# Fitting a minibinder to a Leptospira phosphatase

The target is a Ser/Thr phosphatase family protein from Leptospira, possibly just one domain of it, and the binder is a helical protein of 77 residues.

Target sequence: MRILAVGDIHGRNIWKKINFDDYDKLIFLGDYLDSHRLSNQEILFNLEELVNLQNKRSNVEFLIGNHDLQYTDEDFAFLVSGFRESYQKEASELLTLLKWKFAVEIDEVLYTHAGLLNEFYKSITNIHQNIADTINQLGFSEPGIFLITIHPMRGGESEASSSIWCDFRELVMEKEPIPINQVFGHSAREGGMIDWKKGYWRICIDVLTKFNHAYEILDGKEPNVISL

Starting design: MRYRLLMYLIKFIEKRIKKYGFKDLDKSTRDMFKELKRKAKKRKKDDDDGEELFKQAKDLLKIIFRYMRKRNRKKRR

Co-folded model of the target and the binder:
């Protein structure tokens, strides 16, 4: 399949430049909410437009980011930096309309918000097949575990971060990776950054702070940059 | 399997209590955790009673969330 992956949005509207008909599927990697610069109205309007996009097209997938998940449950409020109490209710309502999930798997490529560490995966399951389905089932049943499992690099106390908190450096330092190619964001970069380990590539594409770039994955092969 | 997830939750709660200090949580919460940990250590992986322990672990986790939320909100002021 021809896939376009889009990194952390944080209220930015550059995704409107995408020609959606050029791709078999588009995957938004999460973090639609929270920004250092944009107003509540700008962020909420952009998320509403993404809900509208979902309703117009059958070829768009939405992943949940750590900034988003904190708005899905009152118990999660303020667990991620940048939480905005001033739009908490509106963000929560819009997220109930967005058909988000924790992971997508296409052409033997795994898409998550932040990347999936083998140590985290093995700590919560012994299932080795259908990794994305397993992560989604566990994430929907126990989202709190995903939100609070944070390595010290990101301010937590866990030995390995969850798939919505993982720092790219954790993946680079990992000795025994999950044997699957991965696409994720969360770790801000000045360009797509790829790491190869034991025959599997893992790419971080959280680049929209600096570049209007998205990444094409064709038939599960190594990604190509697309200028928007 | 719920037993693997139960043991994960127990380890997480223990690390959070240790990080925030046992003294910052009320005695009843600390006693609940000590009892849960003891019961879980007596269980085997294939034990069917894990449902009750898992529910107790989730109840403790909710208390920990409330503490973390209040602390994080206070830090931003």
């Amino acid at each position: 399949m021809r896939i376009l992956a889009v990194g952390d949005i944080h209220g930015r509207n550059i995704w409107k430049k995408i020609n959606f008909d050029d791709y078999d599927k588009l995957i938004f990697l999460g973090d639609y909410l929270d920004s250092h610069r944009l107003s509540n109205q700008e962020i909420l309007f952009n998320l509403e437009e993404l809900v509208n996009l979902q309703n117009k097209r059958s070829n768009v997938e939405f992943l949940i980011g750590n900034h988003d998940l904190q708005y899905t449950d009152e118990d999660f409020a303020f667990l991620v930096s940048g939480f905005r109490e001033s739009y908490q209710k509106e963000a929560s309502e819009l997220l109930t309309l967005l058909k988000w999930k924790f992971a997508v798997e296409i052409d033997e490529v795994l898409y998550t918000h932040a990347g999936l560490l083998n140590e985290f995966y093995k700590s919560i399951t012994n299932i080795h097949q259908n990794i994305a389905d397993t992560i989604n089932q566990l994430g929907f049943s126990e989202p709190g575990i995903f939100l609070i499992t944070i390595h010290p690099m990101r301010g937590g106390e866990s030995e390995a971060s969850s798939s919505i908190w993982c720092d790219f450096r954790e993946l680079v330092m990992e000795k025994e990776p999950i044997p699957i190619n991965q696409v994720f964001g969360h770790s801000a970069r000045e360009g797509g950054m790829i790491d190869w380990k034991k025959g599997y590539w893992r790419i971080c594409i959280d680049v929209l702070t600096k570049f209007n770039h998205a990444y094409e994955i064709l038939d599960g092969k190594e990604p190509n940059v697309i200028s928007l | 399997m719920r037993y693997r997830l139960l043991m994960y939750l127990i380890k997480f709660i223990e690390k959070r209590i240790k990080k925030y200090g046992f003294k910052d949580l009320d005695k009843s919460t600390r006693d609940m955790f000590k009892e849960l940990k003891r019961k879980a250590k007596k269980r085997k992986k294939d034990d069917d009673d894990g449902e009750e322990l898992f529910k107790q672990a989730k109840d403790l986790l909710k208390i920990i969330f409330r503490y973390m939320r209040k602390r994080n909100r206070k830090k931003r002021r």

The binder rests on the target with its first and third helices. On helix 1, L5, Y8, L9 and F12 cover a patch around target I145 and I148. On helix 3, F65 lies against target F76 and L79, while R69 and R73 form salt bridges with target D75 and E85.

All structures and binding outcomes here are computed, not measured.

## Trial 1: R4K, K58M, M68R

Together, R4K, K58M and M68R seem to enhance predicted affinity. On helix 1, K4 leaves the arginine's site around target K122 and pairs with target E159. On helix 3, M58 trades a salt bridge to target E142 for nonpolar contact with E142 and I145. R68 still touches target L79 and adds hydrogen bonds to the backbone of A77 and F78.

The pose also shifts, so no single mutation can take the credit. All three carry forward.

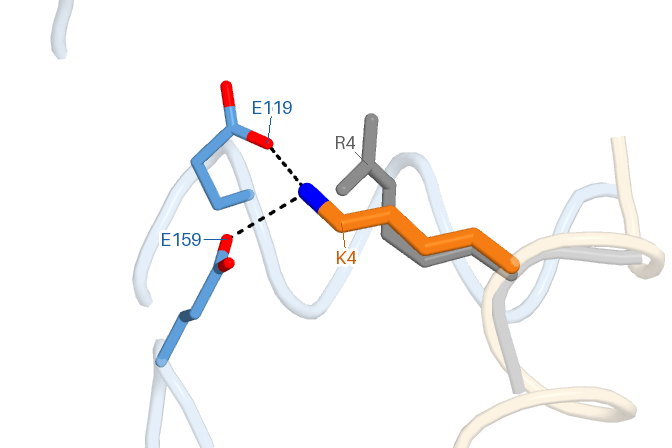
R4K near target E119 and E159, with the old binder laid onto the new pose, the old side chain in gray, the new in orange and target residues in blue. In every panel, a dashed line is a polar contact in that particular model; the text follows the consensus of the predictions, so the two can differ.

## Trial 2: K11R

With K11R, predicted affinity holds. Neither side chain keeps a steady contact with the target from this spot on helix 1, which probably explains the indifference. K11 stays.

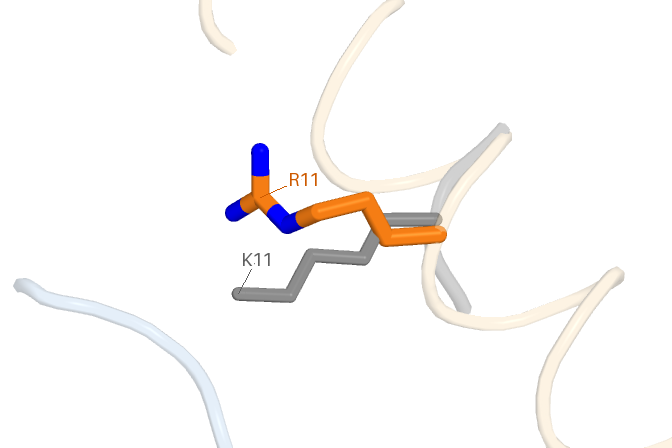
K11R, with no target residue close enough to be drawn.

## Trial 3: K62R

If K62R is made, the binder is predicted to bind better. The lysine on helix 3 only grazes target D75 and E142, whereas arginine forms salt bridges with target D73 and D75 and leans against F76. Its longer reach and broad guanidinium group likely suit these neighboring carboxylates. R62 joins the best design so far.

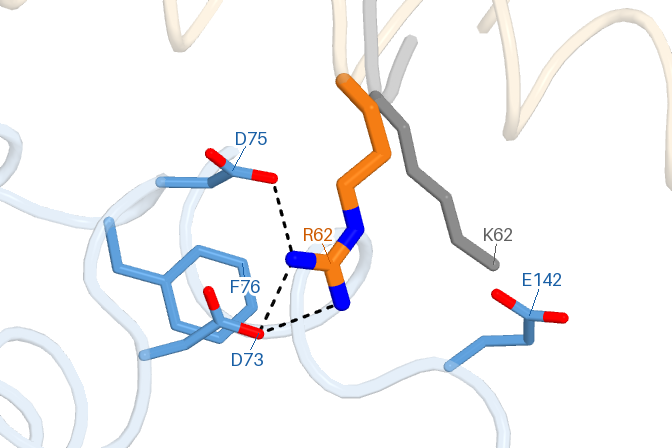
K62R with target D73, D75, F76 and E142.

## Trial 4: F12E, K15Q, R16L

F12E, K15Q and R16L seem to diminish predicted affinity sharply. E12 gains a hydrogen bond to target S158, but puts a charge against nonpolar I148, where the aromatic ring sat. Q15 and L16 give up their salt bridges to target E157, and the pose shifts. Either kind of loss along helix 1 could matter, and the set is dropped.

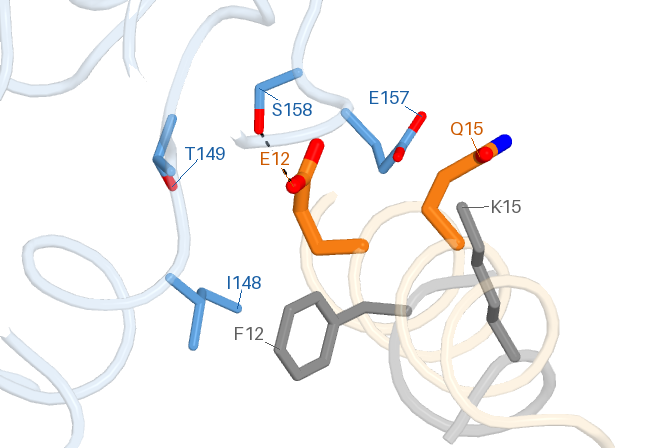
F12E and K15Q with target I148, T149, E157 and S158.

## Trial 5: M1L, L5I, R69I

As a result of M1L, L5I and R69I, predicted affinity falls steeply. L1 loses the N-terminal backbone hydrogen bond to target N126, while I5 keeps its hold on target I145. The likeliest culprit is I69, which cannot reproduce arginine's salt bridge to target D75 or its hydrogen bond to the E74 backbone. None is kept.

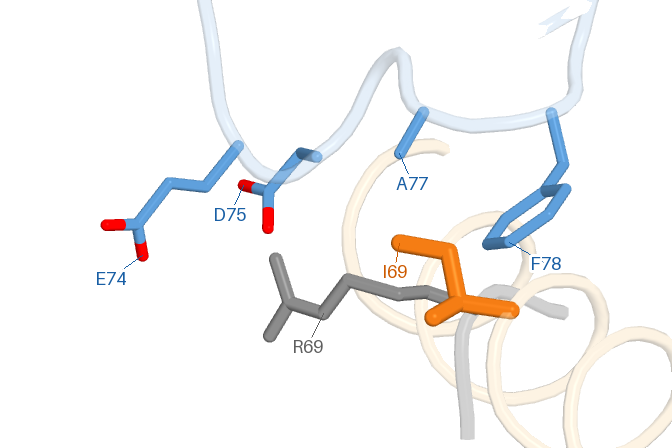
R69I with target E74, D75, A77 and F78.

## Trial 6: Y8E, F65E, R73Q

If Y8E, F65E and R73Q are made, the binder is expected to bind far worse. The variant has no reliable placement, so only the old contacts offer clues. Y8 and F65 both touch target I148, and R73 pairs with target E74 and E85. Putting glutamates on a greasy patch ringed by acids, while removing a positive charge, plausibly spoils the fit. The variant is discarded.

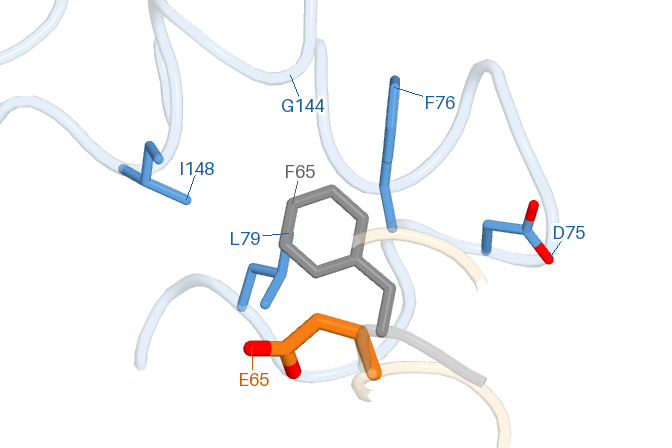
F65E laid onto the earlier pose, with target D75, F76, L79, G144 and I148.

## Trial 7: M1Y, R62K, R73K

M1Y, R62K and R73K seem to weaken predicted binding greatly, leaving the pose uncertain. The lysines preserve charge, but may not match the reach of R62 to target D73 and D75, or of R73 to target E74, E85 and Q88. Earlier designs docked with K62, so the tyrosine at the N-terminus or K73 probably contributes. All three are rejected.

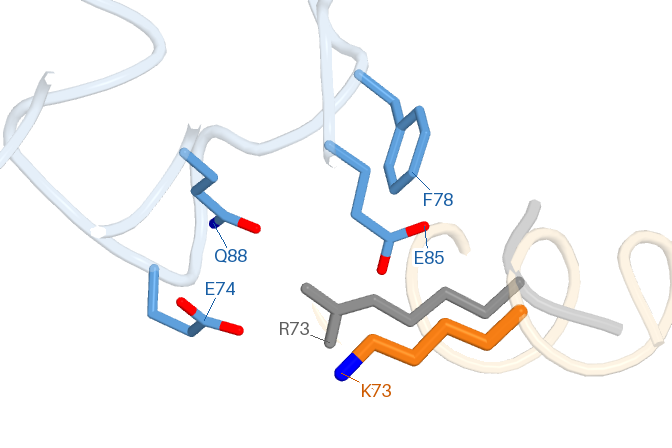
R73K laid onto the earlier pose, with target E74, F78, E85 and Q88.

## Trial 8: R62K, F65R, R69Q

As a result of R62K, F65R and R69Q, computed affinity drops a long way, and no dependable pose emerges. The set alters both arginines flanking F65, each a partner of target D75, and replaces the ring against target F76 and L79 with a charge. That nonpolar spot may be as poor a home for arginine as for glutamate. Nothing carries forward.

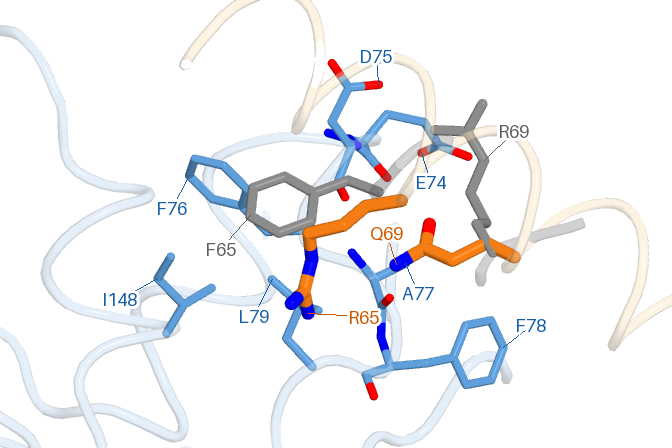
F65R and R69Q laid onto the earlier pose, with target E74, D75, F76, A77, F78, L79 and I148.

## Trial 9: R2Y, K15R, R66K

If R2Y, K15R and R66K are made, the binder is predicted to bind worse. Position 2 only brushes target S123 either way, and R15 preserves the salt bridge to target E157. K66, on helix 3, still touches target D75 but loses its salt bridge, the most plausible cause. The best design so far stands.

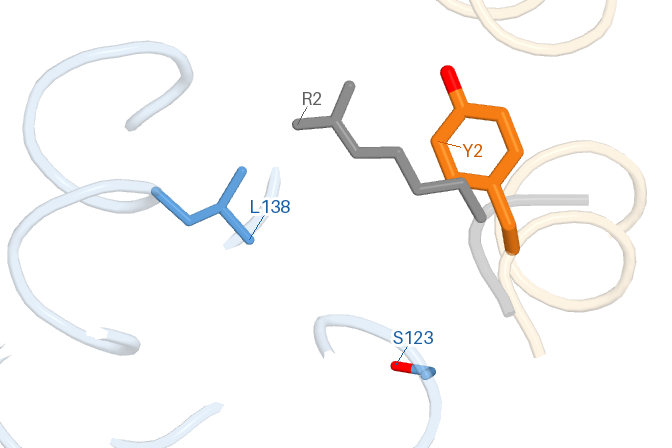
R2Y with target S123 and L138.

## Trial 10: M58K, R66I, N72V

M58K, R66I and N72V seem to cut predicted affinity heavily, with no trustworthy pose. K58 undoes the methionine beside target I145, and I66 cannot pair with target D75. V72 replaces a residue touching target F78. Isoleucine and valine also favor helices only weakly, which may add to the cost. The set is dropped.

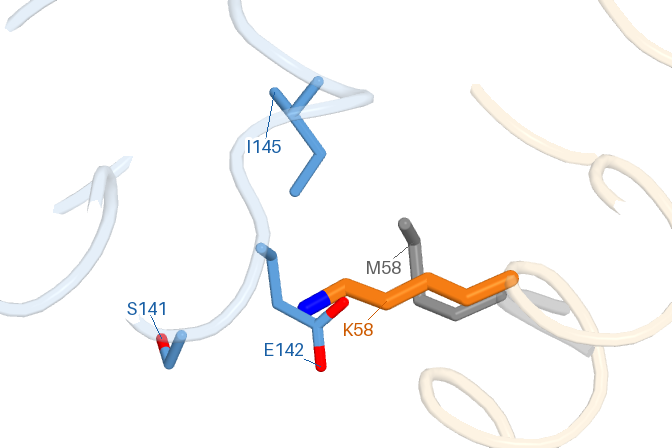
M58K laid onto the earlier pose, with target S141, E142 and I145.

## Trial 11: R2Y, K15M, R68K

As a result of R2Y, K15M and R68K, expected affinity decreases greatly, and the binder's position becomes unclear. R2 has little contact to lose. Methionine, however, cannot replace K15's salt bridge to target E157, and lysine may miss R68's hydrogen bond to the target F78 backbone. These mutations are left behind.

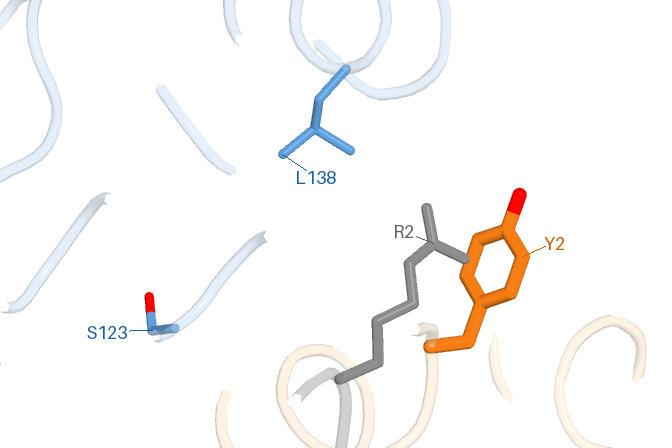
R2Y with target S123 and L138.

## Trial 12: M1G, F65L, N72I

If M1G, F65L and N72I are made, the binder is predicted to bind better. G1 largely lets go of the target around N126. L65 stays against target F76 and L79 but no longer reaches D75, G144 or I148. I72 offers target F78 a nonpolar partner in place of asparagine, and Y8 picks up target T149 and E157.

A better match to F78 may help, though the contacts don't fully explain the gain. This becomes the best design so far.

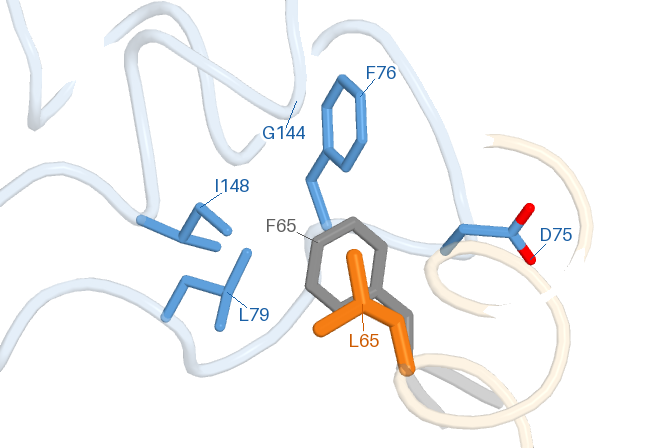
F65L with target D75, F76, L79, G144 and I148.

## Trial 13: R2F, K11R, E52K

R2F, K11R and E52K seem to leave predicted affinity intact. Positions 2 and 11 skim the target at most, and position 52, on helix 3, makes no lasting contact. Such peripheral sites apparently tolerate even a charge reversal. The mutations are not adopted.

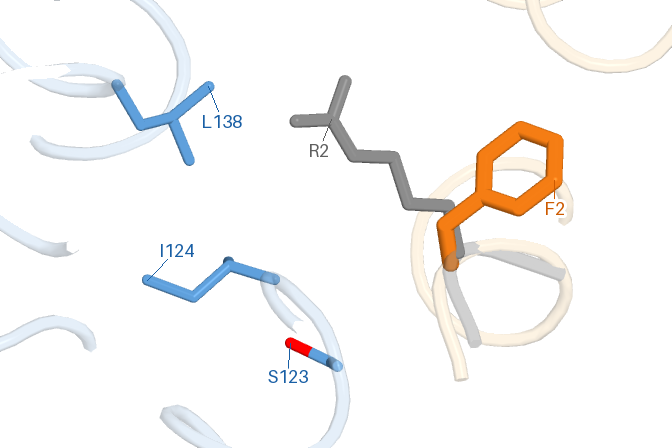
R2F with target S123, I124 and L138.

## Trial 14: L5V, F12A, L61G

As a result of L5V, F12A and L61G, predicted affinity plunges, and no convincing pose remains. Each mutation shrinks a nonpolar side chain: L5 covers target I145, while F12 and L61 meet target I148. The patch is probably left poorly filled, and glycine may also loosen helix 3. The larger residues stay.

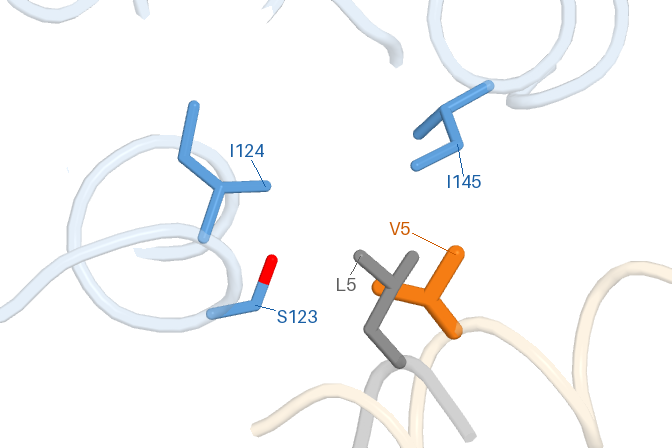
L5V with target S123, I124 and I145.

## Trial 15: R62Y, L65M, R68P

If R62Y, L65M and R68P are made, the binder is expected to bind far worse. It again lacks a credible pose. Tyrosine cannot form R62's salt bridges to target D73 and D75. Proline removes the side chain that bonds to the target F78 backbone and may kink helix 3. Methionine looks a mild change beside target F76 and L79, but its own effect is unknown. The variant is set aside.

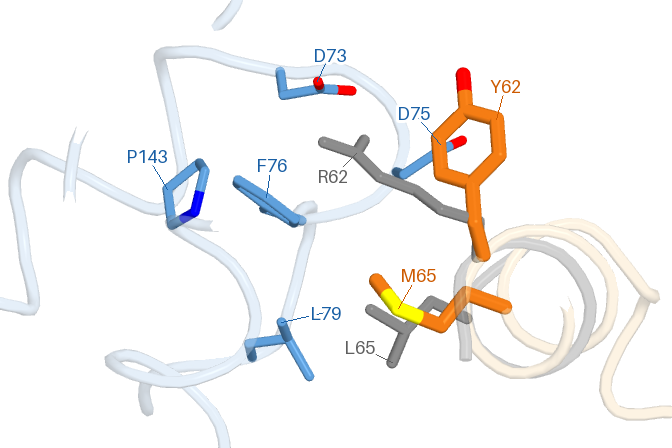
R62Y and L65M laid onto the earlier pose, with target D73, D75, F76, L79 and P143.

## What this target wants

The best design overall comes from trial 12 and carries M1G, R4K, K58M, K62R, F65L, M68R and N72I. Its modelled interface is confident, and it is predicted to bind far better than the starting design.

Final design: GRYKLLMYLIKFIEKRIKKYGFKDLDKSTRDMFKELKRKAKKRKKDDDDGEELFKQAMDLLRIILRYRRKRIRKKRR

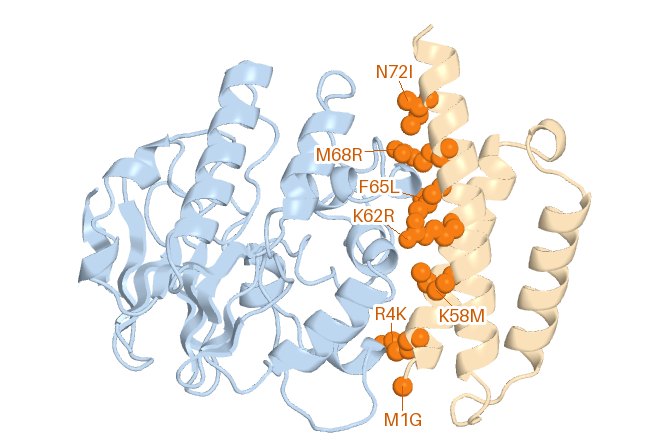
The final complex, with the target in pale blue, the binder in pale orange and side chains that differ from the start as orange spheres.

The predictions favor a nonpolar center with positive charges around it. Binder L5, Y8, F12, F54, M58 and L61 cover target I145 and I148 with sizeable side chains. L65 meets target F76 and L79, showing that position 65 need not be aromatic, and I72 meets target F78.

Along helix 3, the predictions favor arginine: at 62, 66 and 69 around target D75, at 73 and 76 near target E85, and at 68 for the target F78 backbone. On helix 1, they favor positive residues at 4, facing target E119 and E159, and at 15 and 16, facing target E157.

They argue against charging or shrinking the nonpolar center, removing salt bridges, putting glycine or proline inside helix 3, and assuming lysine can stand in for arginine. Most of these lessons come from grouped mutations, and K62R is the only gain traced to a single change.